Side-chain substitutions in a nanobody against acyl carrier protein

The target is an acyl carrier protein from Legionellaceae: MEQTVEHRVIHLIARTQKIAPEGIDLDQSIDQVVPSSLDLVNFFFDLEDEFDLDIRNDIGKEKTIREITIDIKELIAKKTKYKRSCTL

The starting nanobody, numbered sequentially along its chain, is: QVQLVESGGGLVQAGGSLRLSCAASGSPLSIYDVGWYRQAPGKQRELVAAITTGGSTTYADSVKGRFTISRGNAKNTVYLQMNSLSVEDTAVYYCAAFRDPKNPDTGQFVLEFYWGQGTQVTVSS

Modelled complex:
């Protein structure tokens, strides 16, 4: 069984913030868990690398981790559709 | 909208120096905080150095005393001077420009950010 998007995002935050993944609540806002804008920029870099995505240039800092995972799932779905089109 | 282009990377021998440039177009870098980040193969991306709009600087412990971040506002560019390079400094280096504008309708802060494509730095022994 493959790791979920939620699991992968939580572990990215845990590694970058050096905190236990069990202490991260999906209903926390991203700026509560990653309070430094310097670290938040790095976190979005890491998300792009983890999921091979293009992340938008502006994000609401009050988005919850749950909302971010939903956004990532939508971007993955779009990329999968686009990738199939390119292989034609 | 801001476009960032890194330059100045390359191959250098250990103990050497390089100066990276982050040139911007579309908006003045003077209104953004700017950070240099790096990513070595198999490692997570890390902050190397940052400079605020007010000129305050921050450095990773691993580069303190060797690296200097600075602004060239006349050229709309931010620099990273890297001295006493070692093989552990080998990475792709990225600049990012960011600020936290407040949405006047909602009162919420939004992280506005841009980053470049990176420049490779390779330090040989």
């Amino acid at each position: 069984m493959e790791q979920t998007v939620e699991h992968r995002v939580i572990h990215l935050i845990a590694r970058t913030q050096k905190i236990a993944p069990e202490g991260i609540d999906l209903d926390q806002s991203i700026d509560q868990v990653v309070p430094s804008s310097l670290d938040l920029v790095n976190f979005f870099f890491d998300l792009e690398d983890e999921f091979d995505l293009d992340i938008r240039n502006d994000i609401g800092k009050e988005k919850t981790i749950r909302e971010i995972t939903i956004d990532i799932k939508e971007l993955i779905a779009k990329k999968t559709k686009y990738k199939r089109s390119c292989t034609l | 909208q801001v476009q960032l282009v890194e330059s100045g990377g390359g191959l250098v021998q250990a103990g050497g120096s390089l100066r990276l440039s982050c040139a911007a177009s579309g908006s003045p870098l003077s209104i953004y905080d700017v950070g240099w980040y790096r990513q070595a193969p198999g490692k997570q991306r890390e902050l190397v150095a940052a400079i605020t709009t007010g000129g305050s600087t921050t450095y990773a412990d691993s580069v303190k005393g060797r690296f200097t971040i600075s602004r060239g506002n006349a050229k709309n560019t931010v620099y990273l001077q890297m001295n006493s390079l070692s093989v552990e400094d080998t990475a792709v280096y990225y600049c990012a420009a960011f600020r936290d504008p407040k949405n006047p309708d909602t009162g919420q802060f939004v992280l506005e950010f841009y980053w470049g494509q990176g420049t490779q730095v390779t330090v040989s022994s």

All structures and effects on binding described here are computed, not measured.

What does F113Y do in the nanobody's CDR3 loop, where Phe113 lies against target Phe44 and residues 57 to 59? Predicted affinity increases, and this mutant becomes the parent for further substitutions. Tyr113 hydrogen-bonds to target Glu48, suggesting that a polar tip helps in this setting.

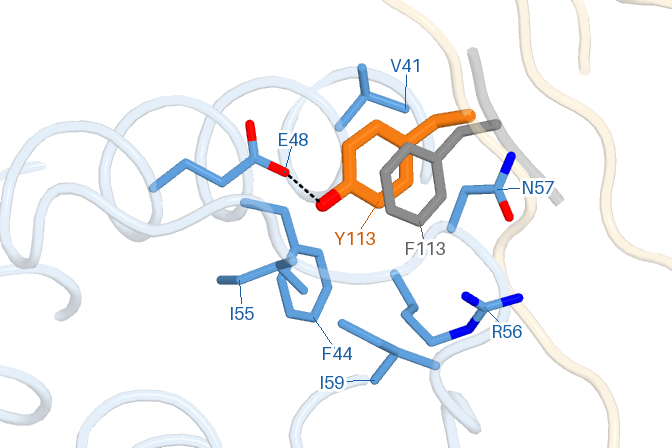
F113Y near target Phe44, Glu48 and Asn57, with the old side chain gray, the new one orange and target residues blue. In every panel, a dashed line is a polar contact in that particular model; the text goes by what most predictions agree on, which may be fewer bonds.

What about F98W/Y113R, replacing both that tyrosine and Phe98, which touches target Ser37, Leu38 and Val41? The mutant ranks far lower. It cannot be placed reliably on the target, so contacts offer no explanation.

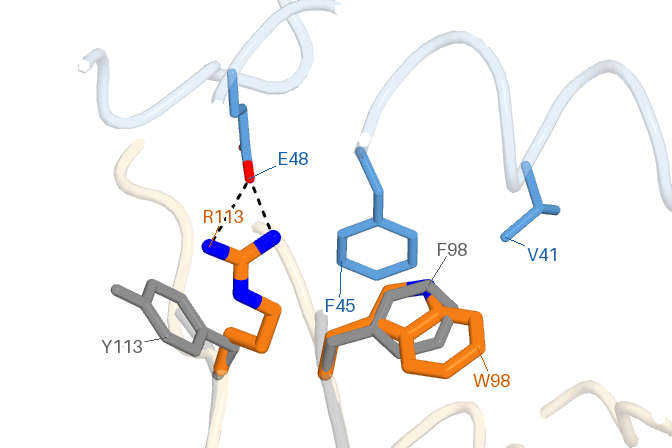
F98W/Y113R near target Val41, Phe45 and Glu48, with the old binder overlaid on the new pose.

How does P101A/V110I fare, given that Pro101 has no lasting contact and Val110 meets target Asp58, Ile59 and Gly60? It ranks higher, and both substitutions are kept. Ile110 touches target Asn57 while Ala101 remains unengaged, and either could be responsible.

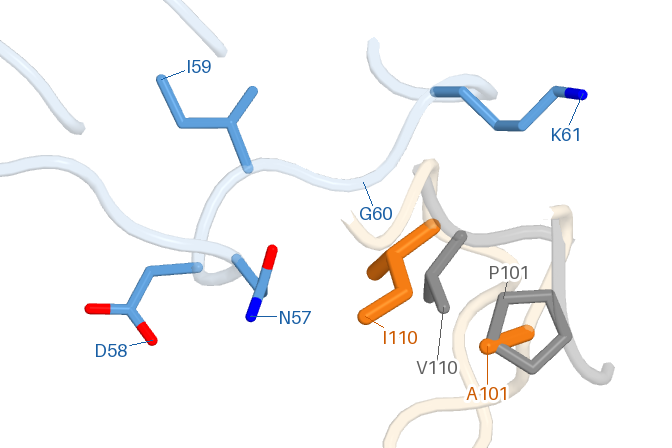
P101A/V110I with target residues Asn57 through Lys61.

Does Y113F matter, when Tyr113 hydrogen-bonds to target Glu48 and the Arg56 backbone? Predicted affinity is about unchanged, and the parent keeps tyrosine. The nanobody shifts, settling Phe113 against target Val41, Phe45 and Ile59, which may offset the missing bonds.

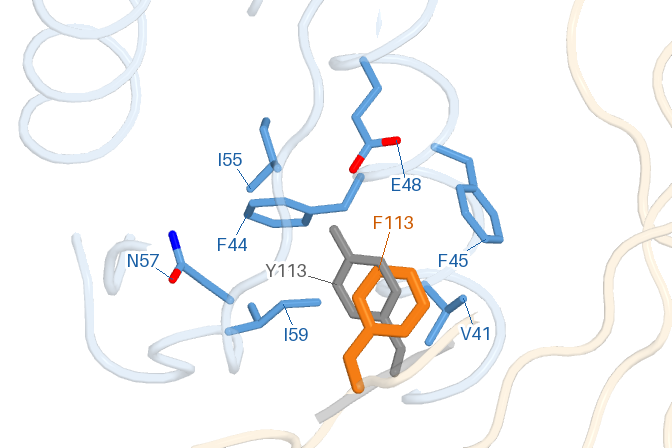
Y113F near target Val41, Phe45, Glu48 and Ile59.

What happens with F98S/Y114F, where Phe98 covers target Ser37, Leu38 and Val41 and Tyr114 grazes Asn57? Predicted affinity decreases. Phe114 rests against Asn57, but Ser98 hardly reaches its patch, so lost hydrophobic packing is a plausible cause.

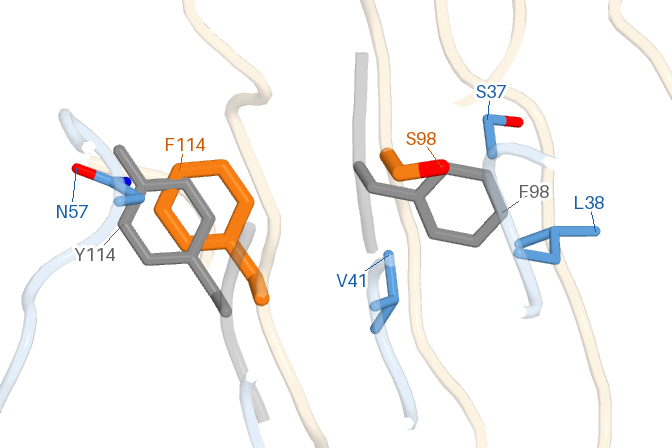
F98S/Y114F with target Ser37, Leu38, Val41 and Asn57.

And Q108R/E112A, where Gln108 only brushes target Gly60 and Lys63, and Glu112 brushes Asn57? The calculation strongly disfavors it. Arg108 meets target Glu62, while the nanobody's framework loses hydrogen bonds to target Leu38 and Asn42. The added net positive charge may alter how the nanobody sits.

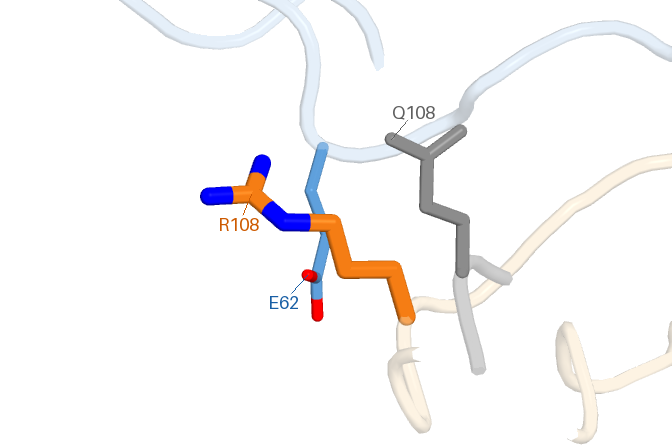
Q108R beside target Glu62, with the old binder overlaid on the new pose.

What follows from F109M/Y113R, when Phe109 contacts target Lys61 and Glu62, and Tyr113 contacts Phe44, Glu48, Arg56 and Asn57? The pair is predicted to strengthen binding and is carried forward. Met109 preserves the old contacts. In a shifted pose, Arg113 lies across target Val41 and Phe45, forms a salt bridge with Glu48 and hydrogen-bonds to the Ile55 backbone. Its long stem and charged tip appear to suit this mixed surface, though Met109 may also contribute.

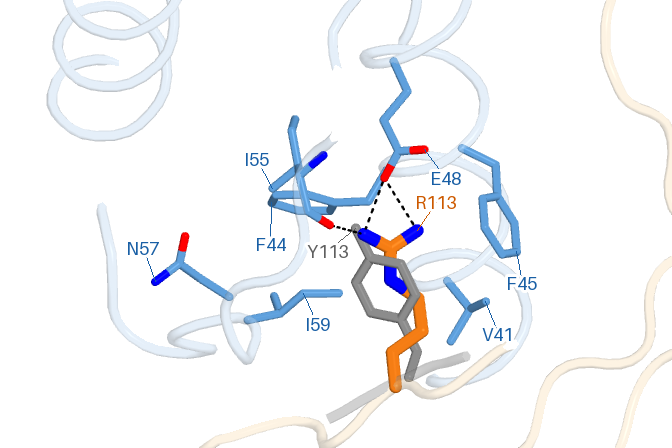
Y113R near target Val41, Phe45, Glu48 and Ile55.

What if R113G removes that side chain and its link to target Glu48? Predicted affinity decreases sharply. Gly113 makes only a backbone hydrogen bond to target Asp58, probably too little to replace the packing and charge pairing.

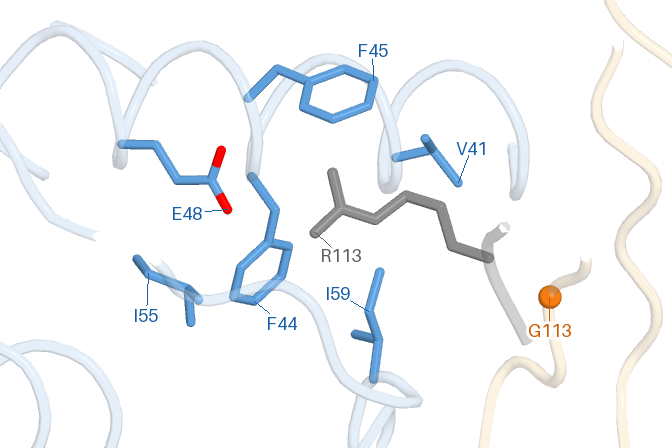
R113G near target Val41, Phe45, Glu48 and Ile55.

How does L111F compare, given that Leu111 nestles among target Ser37, Leu40, Val41, Ile59 and Lys61? It ranks far below the parent. Phe111 reaches target Phe44 but loses leucine's backbone hydrogen bond to Ile59, suggesting that the ring displaces the loop.

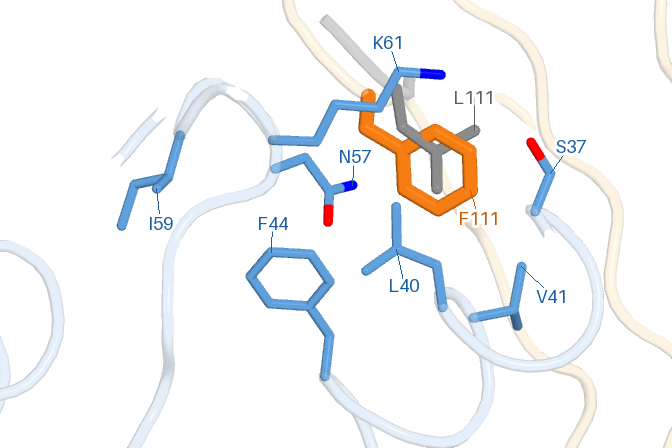
L111F among target Leu40, Val41, Phe44 and Ile59.

What does F98W/R113Y do, with Phe98 on target Ser37, Leu38 and Val41 and Arg113 paired with Glu48? It is predicted to weaken binding greatly. Trp98 retains Leu38 and Val41. Tyr113 makes broad contact, but offers Glu48 a hydrogen bond in place of a salt bridge, which may be the cost.

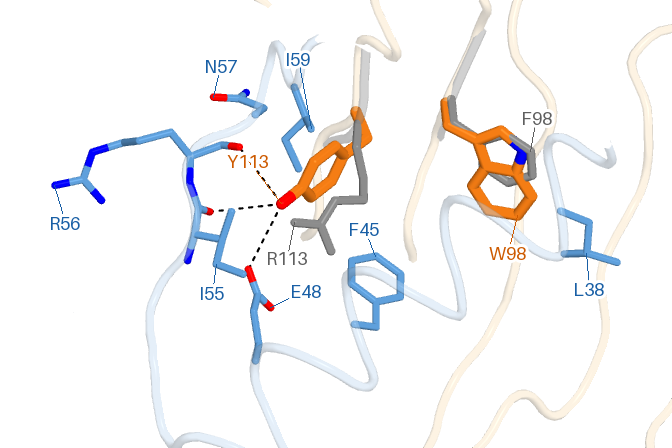
F98W/R113Y with target Leu38, Phe45, Glu48 and Arg56.

What about D100T/M109H, when Asp100 hydrogen-bonds to target Ser37 and pairs with Lys61, and Met109 contacts Lys61 and Glu62? The mutant ranks much lower and yields no dependable model of the complex. Losing the negative charge may matter, but the two substitutions cannot be separated.

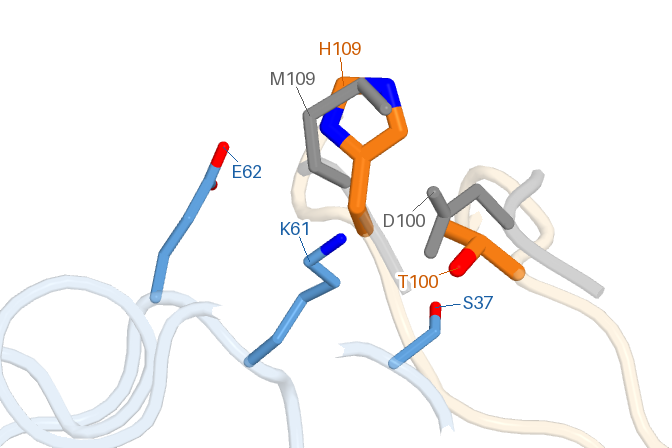
D100T/M109H with target Ser37, Lys61 and Glu62.

How does F98I fare on the target patch of Ser37, Leu38 and Val41 that Phe98 covers? Predicted affinity decreases steeply. Ile98 touches only Val41, so a shorter, branched side chain seems unable to span the patch.

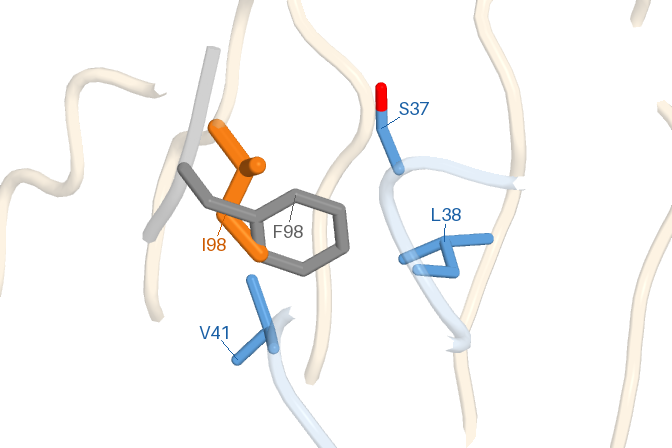
F98I beside target Ser37, Leu38 and Val41.

And F98W alone, replacing the same ring on the same patch? The calculation favors it, and it becomes the parent. Trp98 rests on target Leu38 and Val41, while nanobody Trp115 gains contacts with target Glu48, Ile55 and Arg56, so the larger ring may improve the overall seating. This also points to R113Y as the liability in F98W/R113Y. Trp98 and Arg113 ranked far lower together in an earlier parent, so their value apparently depends on the surrounding loop.

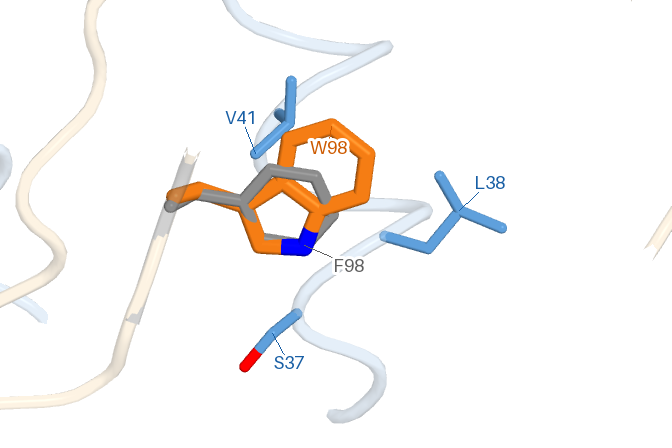
F98W beside target Ser37, Leu38 and Val41.

What comes of I110Y/L111Y, where Ile110 touches target Asp58 and Leu111 sits among Leu40, Val41, Ile59 and Lys61? It ranks lower. Tyr110 moves to target Asn57, and Tyr111 reaches Phe44 but loses the backbone bond to Ile59. The resemblance to L111F suggests that a ring fits poorly here.

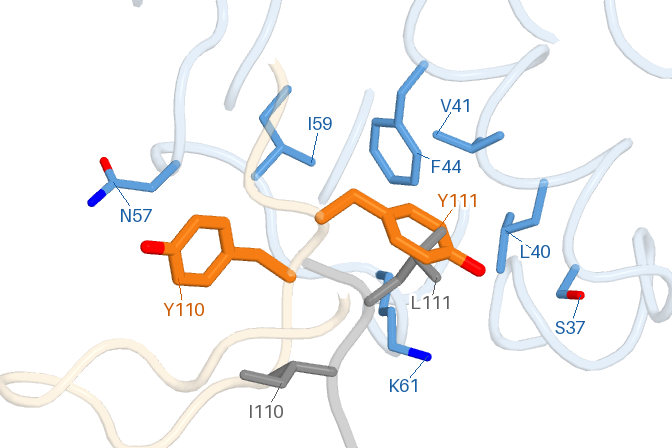
I110Y/L111Y with target Leu40, Phe44, Asn57 and Ile59.

What is the effect of I110P, at the residue resting on target Asp58? It is strongly disfavored by the calculation. Pro110 scarcely reaches Asp58, and nanobody Asp100 loses its bond to target Ser37, perhaps because proline's constrained backbone reshapes the loop.

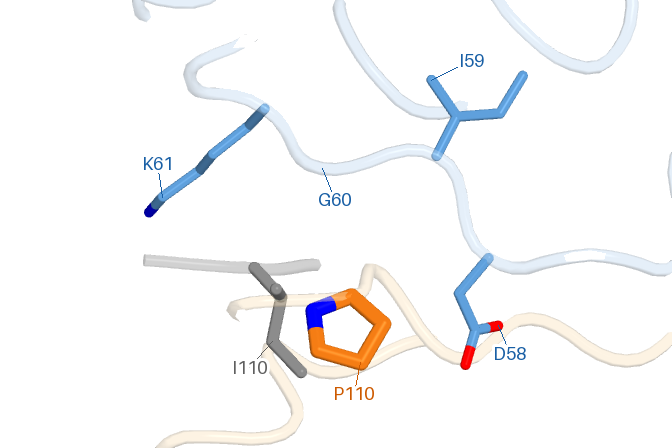
I110P with target residues Asp58 through Lys61.

How does D100E compare, lengthening the acid that links target Ser37 and Lys61? Predicted affinity decreases greatly. Glu100 keeps the salt bridge to Lys61 but not the hydrogen bond to Ser37, so length appears to matter as well as charge.

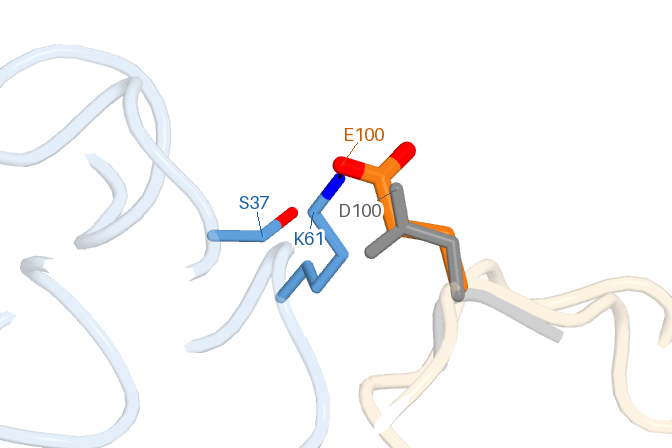
D100E with target Ser37 and Lys61.

What does R113H do where arginine spans target Val41, Phe45, Glu48 and Ile55? The mutant ranks far lower. The pose changes, with His113 touching target Phe45 and Arg56 and hydrogen-bonding to Glu48. Shorter and mostly neutral, histidine probably cannot supply arginine's reach and charge.

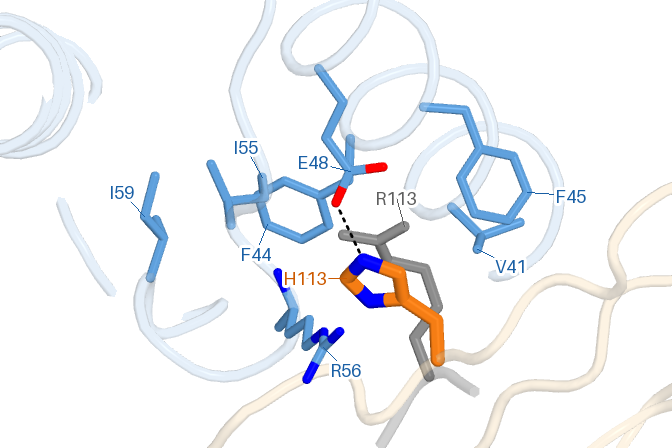
R113H near target Phe45, Glu48, Ile55 and Arg56.

What about Q108Y, where Gln108 just skims target Glu62? It is predicted to weaken binding. Tyr108 leans on Glu62, while nanobody Leu111 stops packing against target Ile59, so a gain at the edge may disturb the center.

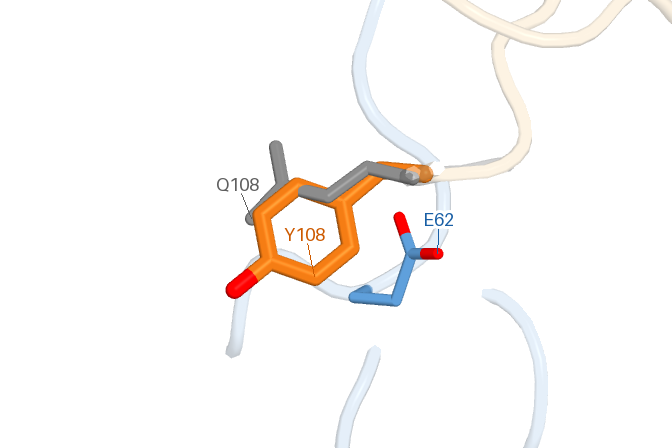
Q108Y beside target Glu62.

The best design overall carries F98W/P101A/F109M/V110I/F113R and ranks far higher than the start, with a confidently predicted interface: QVQLVESGGGLVQAGGSLRLSCAASGSPLSIYDVGWYRQAPGKQRELVAAITTGGSTTYADSVKGRFTISRGNAKNTVYLQMNSLSVEDTAVYYCAAWRDAKNPDTGQMILERYWGQGTQVTVSS

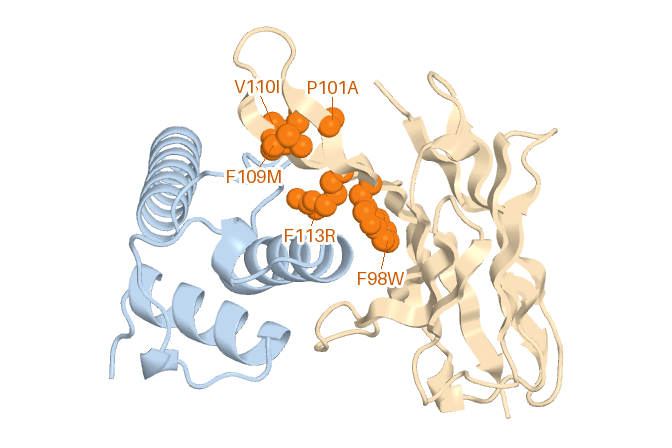
The whole final complex, with the target pale blue, the binder pale orange and side chains that differ from the start as orange spheres.

The predictions favor a binder that covers the target's hydrophobic helical face and pairs with the charges beside it. In CDR3, that means a large aromatic at 98, preferably tryptophan, over target Leu38 and Val41, and leucine at 111 against target Leu40, Val41 and Ile59. Aspartate at 100 links target Ser37 and Lys61, and in the final loop arginine at 113 crosses target Phe45 to reach Glu48. Nanobody Met109 and Leu111 make backbone hydrogen bonds to the target's loop, while framework residues Tyr37, Arg45 and Trp115 gather around target Phe45.

The calculations disfavor smaller side chains at 98, rings at 111, proline at 110, a longer acid at 100 and bulkier residues at 108, as well as trading Arg113 for glycine, histidine or tyrosine. These preferences can depend on neighboring residues, so each substitution is best judged in the parent that will carry it.